Designing an antibody Fv against a Paenibacillus PqqD family chaperone

Our target is a lasso peptide biosynthesis PqqD family chaperone from Paenibacillus: MAANTAITSTDKIIQAQGGLVTDMDGEKVMMSITNGKYYSLGEVGSRIWELAASPVSMEDIVSALLQEYEVDPAACRTEVAMFLEQLRREGLIHVAPAERL

Here is the starting Fv, numbered sequentially along each chain, with H: and L: marking heavy and light residues and target residues left unprefixed: VH: QVQLVQSGAEVKKTGSSVKVSCKASGYSLLFFAIHWVRQAPGQALEWMGHFRASSGKTKYNDKFKGRVTLTVDRSMSTAYMELSSLRSEDTAMYYCKTHALDTDYWGQGTMVTVSS VL: DIVMTQSPDSLAVSLGERATINCKSSQSLFSSKNNINGLTWYQQKPGQPPKLLIYWGSNRASGVPDRFSGSGSGTDFTLTISSLQAEDVAVYYCQNIYSSPRTFGQGTKVEIK

Predicted complex (target, then binder):
């Protein structure tokens, strides 16, 4: 299930921890030292992870993906939101409200 | 949460084709490759191939390469496996699956029974 | 193709005792570049799809009890159930995920003695 508070399009997302992303037979995999396990990100998920190396909004993530992949915009927004919720549940990202300034 | 829901059981004649659907929810098929695995009754699992929508690339087990076609309809969030020139030994449970983060998601399976 | 050979074909273990399943590959599954092994373990109960237990050789999947562990490297791998429970009666498969085709072992049936 999703977290108690859904991620909004303007919330800021950032990696909660660093992790080495590697490729095994076309599968992008990230090692979480904190969680002591590997996570399969896939190509699109690896790109999202890269964008979240610095604070980034979900809106900006979706915008970048729409420029880089041929995908339906509404489907992309929905799928990115679900992926980010999974990363949050695993403690792999932090989510904070957009700054007011 | 990712769910994979497959089409219903099929009874087919030898020499025909079958097309099994696998509808994804939770993640797009763009994020992770969709794999197809079959299991004949009482037998081991057998990997058939995968489709990676991010690149449009497929890989097939050479055992099936000439008879298997894997596709994805991104607008419907649905993957398809078509197996042609069916034989009785193709009678099996057919599964779609995907890897996501630290776990797998499997479809419920589609039984395909091939008879003359 | 990489051939995956499991042993034993079947195994009977008393409740609470250790069960050990071996998987041998015809080629190394170790990626020195990535420093991981391309091996996965599945559990399958009758009438159900397989359930992921261990991926990348030794990584326990989400929701899998601590009693399941994977070890080994290269060509020799082991799935260990440290204290067998009634619900662990199943067929266990190893799978090569190092390269395509992603071949499975023949399976090991685990029963209660």
């Amino acid at each position: 299930m999703a977290a108690n508070t859904a991620i909004t399009s303007t919330d800021k997302i950032i990696q909660a921890q660093g992790g080495l992303v590697t490729d095994m037979d076309g599968e992008k995999v990230m090692m979480s030292i904190t969680n002591g396990k590997y996570y399969s990100l896939g190509e699109v998920g690896s790109r999202i992870w890269e964008l979240a190396a610095s604070p980034v909004s979900m809106e900006d993530i979706v915008s970048a993906l729409l420029q880089e992949y041929e995908v339906d915009p509404a489907a992309c927004r929905t799928e990115v939101a679900m992926f980010l919720e999974q990363l949050r549940r695993e403690g792999l990202i932090h989510v904070a409200p957009a700054e007011r300034l | 949460q990712v769910q994979l829901v497959q089409s219903g059981a099929e009874v087919k004649k030898t020499g025909s084709s079958v097309k099994v659907s696998c509808k994804a929810s939770g993640y797009s098929l763009l994020f992770f490759a969709i794999h197809w695995v079959r299991q004949a009754p009482g037998q081991a699992l057998e990997w058939m191939g995968h489709f990676r929508a991010s690149s449009g690339k497929t890989k097939y087990n050479d055992k099936f390469k000439g008879r298997v076609t894997l596709t994805v309809d991104r607008s419907m969030s649905t993957a398809y496996m078509e197996l042609s020139s069916l034989r009785s030994e193709d009678t099996a449970m057919y599964y779609c699956k995907t890897h996501a983060l630290d776990t797998d998601y499997w479809g419920q399976g589609t039984m395909v029974t091939v008879s003359s | 193709d990489i051939v995956m050979t499991q042993s034993p074909d079947s195994l009977a273990v008393s409740l609470g005792e250790r069960a050990t399943i071996n998987c041998k590959s015809s080629q190394s599954l170790f990626s020195s570049k990535n420093n991981i092994n391309g091996l996965t373990w599945y559990q399958q109960k009758p009438g159900q799809p397989p359930k992921l237990l261990i991926y990348w050789g030794s990584n326990r999947a989400s929701g899998v009890p601590d009693r399941f562990s994977g070890s080994g490297s290269g060509t020799d791998f082991t799935l260990t159930i440290s204290s067998l429970q009634a619900e662990d009666v199943a067929v266990y498969y190893c799978q090569n995920i190092y390269s395509s085709p992603r071949t499975f072992g023949q399976g090991t049936k685990v029963e209660i003695k």

All the structures and binding effects here are computed rather than measured.

1. With H:Y27N and L:S31Y, predicted affinity stays flat. H:Tyr27 rests against Gln86 and hydrogen-bonds to it, whereas the shorter asparagine lies against Glu79. L:Tyr31 keeps the serine's contact with Met24 and adds a hydrogen bond to the Asp25 backbone, while H:Arg52 loses its salt bridge to Glu27. Gains and losses may cancel. The starting design remains our parent, the best so far.

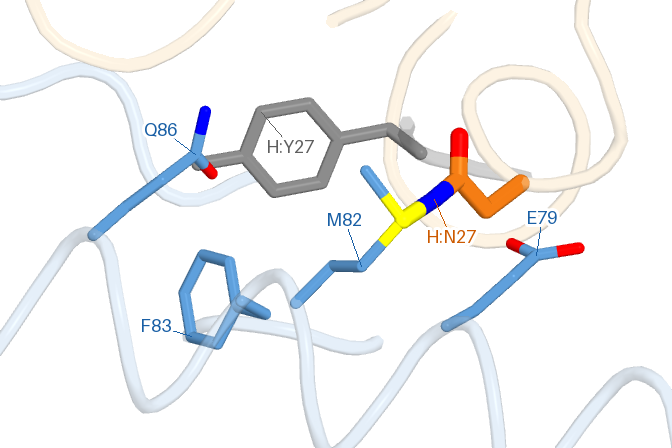
H:Y27N near Glu79, Met82, Phe83 and Gln86, with the old side chain gray, the new one orange and target residues blue. Each close-up shows one of several predicted models, with close polar atoms joined by dashes; some don't hold up in repeat predictions, and the text doesn't count them.

2. As for H:S28T with H:H99T, this variant is predicted to bind more tightly, and it becomes the parent. The contacts don't readily explain why. H:Thr28 gives up the serine's hydrogen bond to Glu79, and H:Thr99 only grazes Ser40, as the histidine does. H:Tyr27 gains contact with Glu79, but we cannot credit either replacement alone.

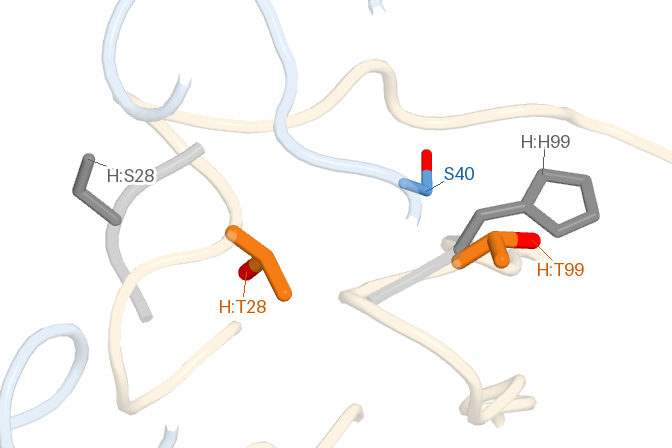
H:S28T and H:H99T with Ser40, the old binder overlaid on the new pose.

3. H:Y27D: a worse binder, by prediction. The tyrosine lies across Glu79, Met82, Phe83 and Gln86, hydrogen-bonding to the last. Aspartate hardly reaches Glu79 and brings a negative charge toward it. Lost packing and repulsion may both contribute, and the tyrosine stays.

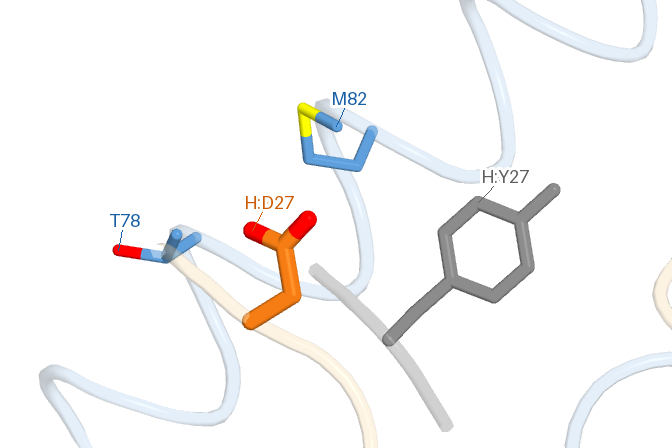
H:Y27D with Thr78 and Met82, the old binder overlaid on the new pose.

4. What is modeled next is H:S54T with L:N34D, and the pair appears to leave binding unaffected. Threonine's extra methyl group comes with firmer contact at Val44 and Tyr69. L:Asp34 keeps the asparagine's hydrogen bond to Thr22 but drops the one to the Asp23 backbone, perhaps because it lacks an amide donor. We keep the parent.

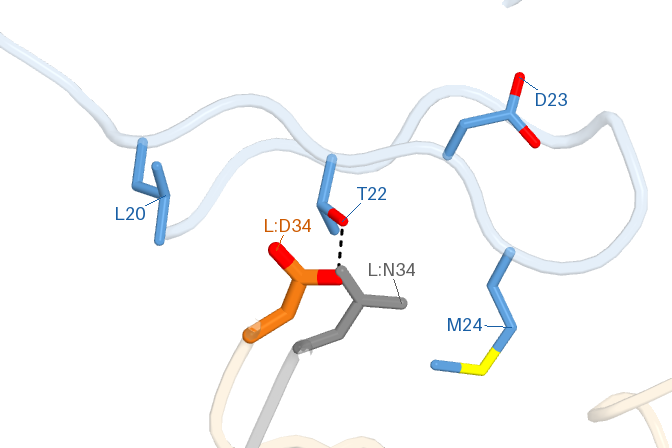
L:N34D beside Leu20, Thr22, Asp23 and Met24.

5. Against the parent, H:A33N is predicted to make a better binder. Alanine has no lasting contact with the target, but asparagine hydrogen-bonds to Glu27 and the Gly26 backbone. Its amide seems to have the reach and polarity this spot needs. H:Leu30 also gains a backbone hydrogen bond to Glu79. We carry this replacement forward.

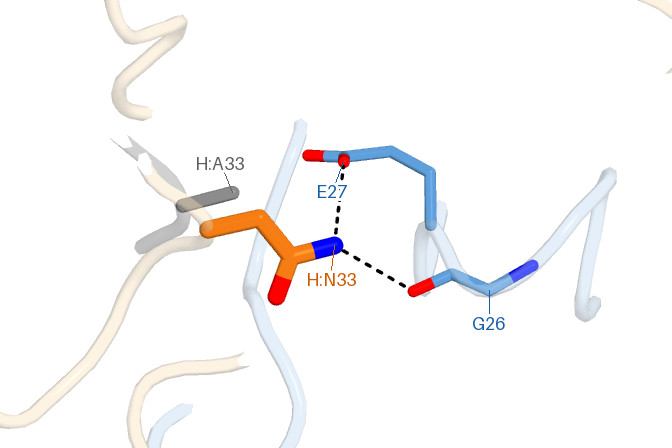
H:A33N beside Gly26 and Glu27.

6. Carrying L:Y55Q and L:W56K, the Fv is impaired in predicted binding relative to the parent. The framework residue L:Tyr55 leans on Tyr38 and hydrogen-bonds to its backbone, while glutamine merely brushes it. L:Trp56 covers Met24, Val29 and Tyr38, and lysine loses Met24. This largely nonpolar patch probably suits aromatic rings, though we cannot divide the blame. Both rings stay.

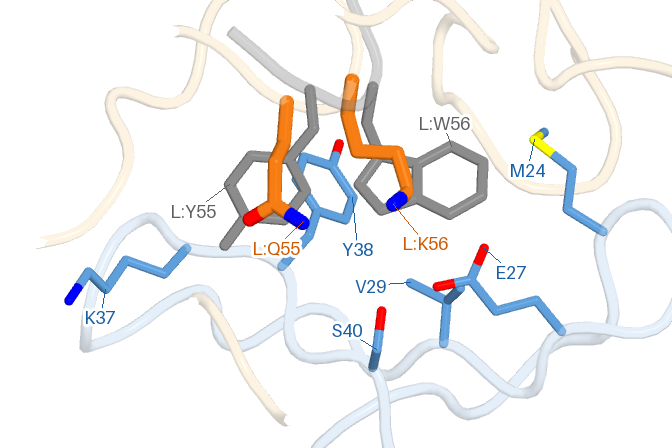
L:Y55Q and L:W56K among target residues including Met24, Val29, Tyr38 and Ser40.

7. With H:D102T, predicted affinity goes down. Threonine preserves the contact with Tyr39 but cannot form the aspartate's salt bridge to Lys37. That bridge appears to be worth more than any relief from the like charge of nearby Glu90, so we keep aspartate.

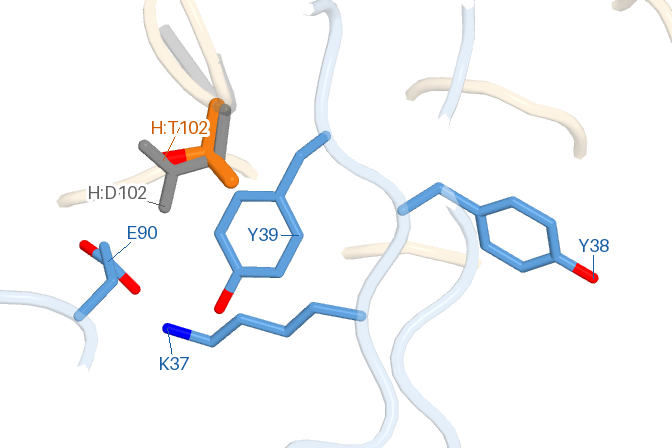
H:D102T with Lys37, Tyr38, Tyr39 and Glu90.

8. As for H:F31W with H:S54A, the variant is expected to bind much like the parent. H:Phe31 nestles among Val44, Gly45, Ile48, Glu79, Val80 and Phe83, all in helices. Tryptophan adds a hydrogen bond to Glu79 but loses Gly45 and Phe83. H:Ala54 has no hydroxyl to offer Glu43 and bonds to it through the backbone instead. These look like even trades, and neither is carried forward here.

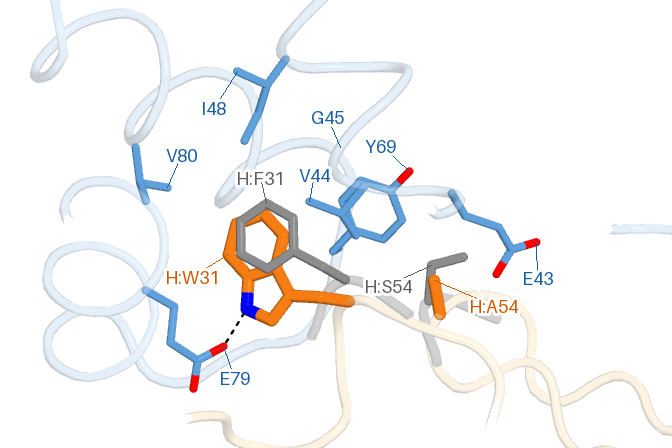
H:F31W and H:S54A among target residues including Glu43, Val44, Ile48, Tyr69 and Glu79.

9. H:A100L with H:D102T: essentially no change in computed binding. The Lys37 salt bridge disappears again, but where alanine only skims Ser40, H:Leu100 reaches the ring of Phe83. Since H:D102T alone is unfavorable in this same parent, leucine seems to repay the loss, plausibly through hydrophobic contact. The parent stands.

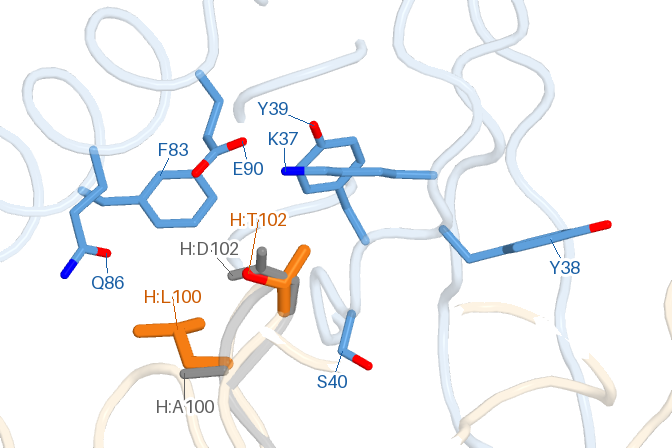
H:A100L and H:D102T among target residues including Lys37, Tyr39, Ser40 and Phe83.

10. Here the model has H:N33T with L:Y98H, and they appear to impair binding. Threonine loses the asparagine's hydrogen bonds to Gly26 and Glu27, whereas L:His98 still meets Met24 as the tyrosine does. The missing bonds are a likely cause, although the smaller, more polar ring may also cost something. We drop both replacements.

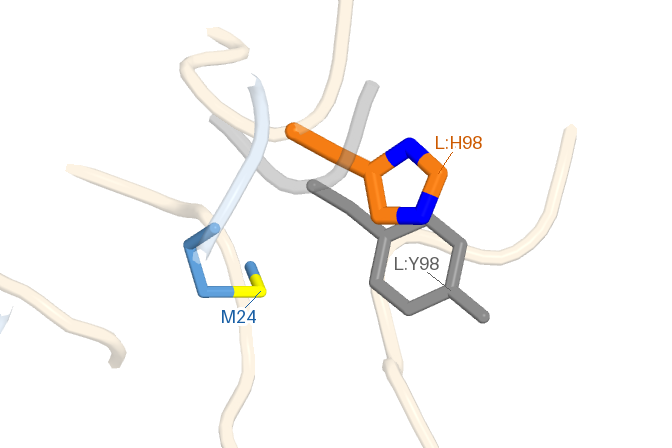
L:Y98H beside Met24.

11. Against the parent, H:L30I, H:S54R and L:I36L are predicted to give a poorer binder. H:Leu30 touches Val44, Val71, Cys76 and Glu79, and isoleucine retains only Val71. H:Arg54 stays against Glu43 and Tyr69, adding a hydrogen bond to the latter, and L:Leu36 keeps the contacts with Met24 and Tyr38. Thinner packing around H:Ile30 may matter, but so may accommodating the long arginine. The parent is unchanged.

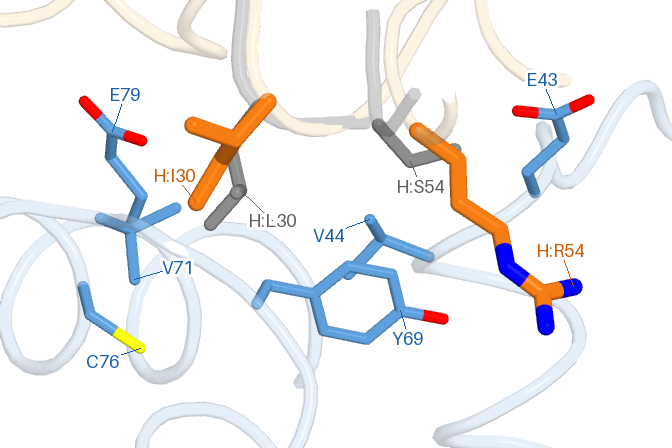
H:L30I and H:S54R with Glu43, Val44, Tyr69, Val71, Cys76 and Glu79.

12. Carrying H:L101I and H:D102F, the Fv is weaker than the parent in modeled binding. Isoleucine keeps the leucine's contacts with Tyr39, Phe83 and Gln86, but the main-chain hydrogen bond to Ser40 is gone, perhaps because branching near the backbone shifts the loop. Phenylalanine lies against Tyr39 and Glu90 and forfeits the Lys37 salt bridge. Neither replacement is kept.

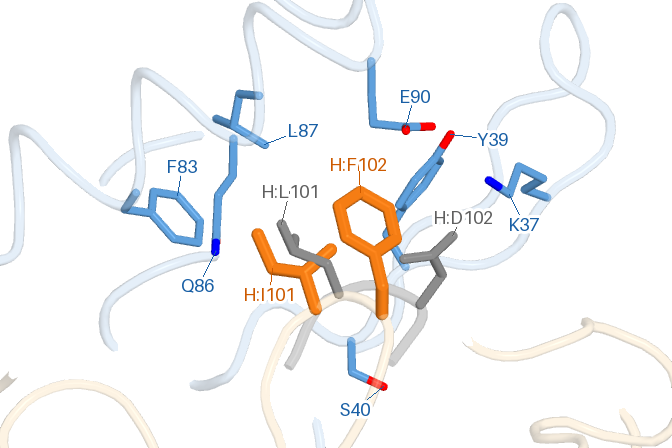
H:L101I and H:D102F among target residues including Lys37, Tyr39, Ser40, Phe83 and Glu90.

13. With H:F32Q, H:D102F and L:S100Y, predicted affinity falls. H:Phe32 spans Ser40, Leu41, Gly42 and Phe83, while glutamine finds no stable partner, and H:Phe102 again lacks the salt bridge. L:Tyr100 hydrogen-bonds to Asp25, as the serine does, and adds some packing there. That apparently cannot offset the heavy-chain losses, and we stay with the parent.

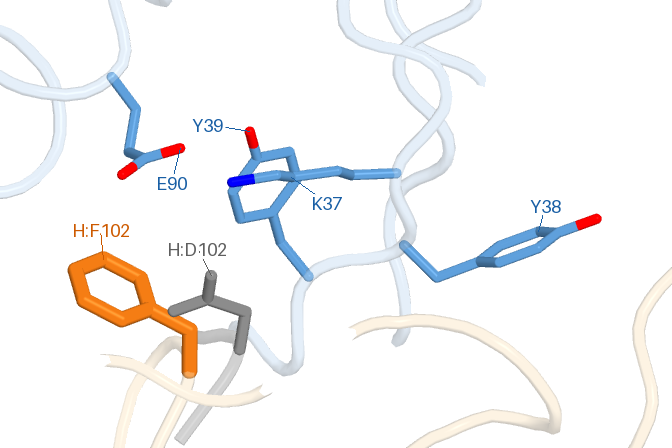
H:D102F with Lys37, Tyr38, Tyr39 and Glu90.

14. As for H:L30I, H:F31W and H:A100L together, the variant is predicted to bind more tightly and becomes the parent. H:Ile30 holds Val44 and Val71, exchanging Cys76 and Glu79 for Tyr69. H:Trp31 hydrogen-bonds to Glu79, this time without surrendering Phe83. H:Leu100 reaches Leu41 and Phe83, beyond the alanine's range, although H:Phe32 lets go of Leu41 and Gly42. H:Thr28 also gains hydrogen bonds to Glu79. We have seen each replacement in a variant that brings no gain, so their value probably depends on their neighbors.

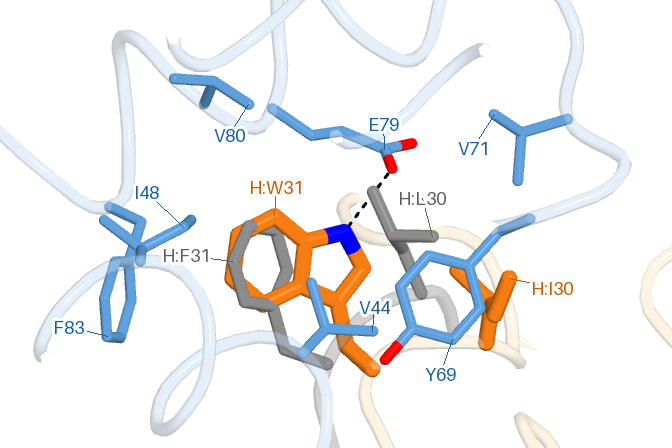
H:L30I and H:F31W among target residues including Val44, Ile48, Tyr69, Val71, Glu79 and Phe83.

15. H:W31I: a far worse binder, by prediction. Isoleucine still touches Val44, Glu79 and Phe83 but loses Ile48 and Val80, and a backbone hydrogen bond to Glu79 takes the place of the indole's. Being hydrophobic seems insufficient here. The site appears to need a large ring, since both phenylalanine and tryptophan reach Ile48 and Val80. Tryptophan stays.

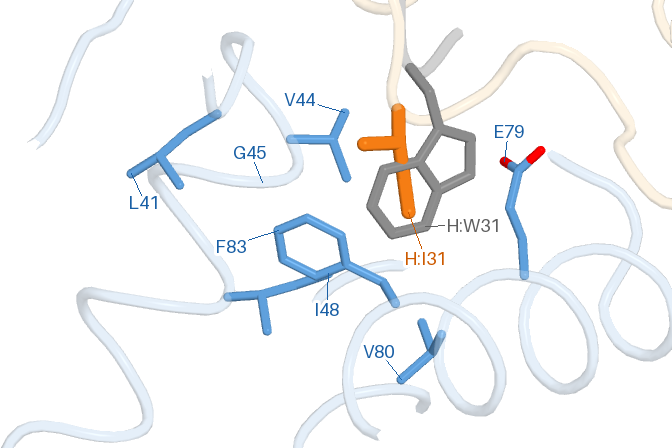
H:W31I among target residues including Val44, Ile48, Glu79, Val80 and Phe83.

Our best design is therefore variant 14, predicted to bind far better than the start. It carries H:S28T, H:L30I, H:F31W, H:A33N, H:H99T and H:A100L: VH: QVQLVQSGAEVKKTGSSVKVSCKASGYTLIWFNIHWVRQAPGQALEWMGHFRASSGKTKYNDKFKGRVTLTVDRSMSTAYMELSSLRSEDTAMYYCKTTLLDTDYWGQGTMVTVSS VL: DIVMTQSPDSLAVSLGERATINCKSSQSLFSSKNNINGLTWYQQKPGQPPKLLIYWGSNRASGVPDRFSGSGSGTDFTLTISSLQAEDVAVYYCQNIYSSPRTFGQGTKVEIK

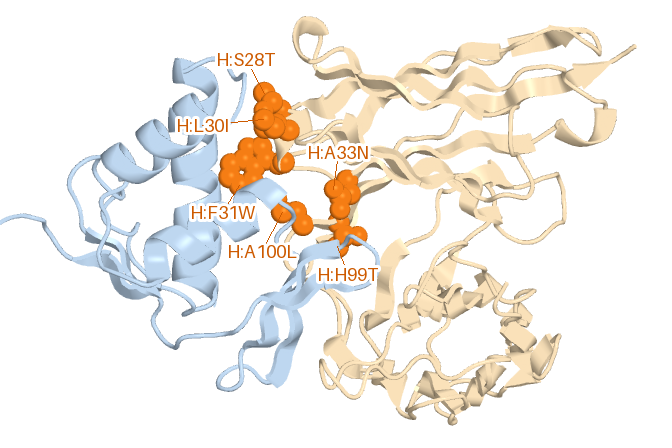
The final complex, with the target pale blue, the binder pale orange and side chains that differ from the start as orange spheres.

So what does this target want? On its helices, the predictions favor a large aromatic at H:31 reaching Ile48 and Val80, with tyrosine at H:27, an aliphatic side chain at H:30 and leucine at H:100 against Phe83. Along its strands, they favor asparagine at H:33 for Glu27 and the adjoining Gly26, aspartate at H:102 for Lys37, and leucine at H:101 with its backbone bonded to Ser40. They also favor keeping the rings at H:32, L:55 and L:56, although that evidence, like the evidence for H:101, comes from combined replacements.

They argue against aspartate at H:27, a smaller branched residue at H:31, and giving up the Lys37 salt bridge without compensation. And they suggest judging H:30, H:31 and H:100 together, since these side chains share one hydrophobic surface of the target.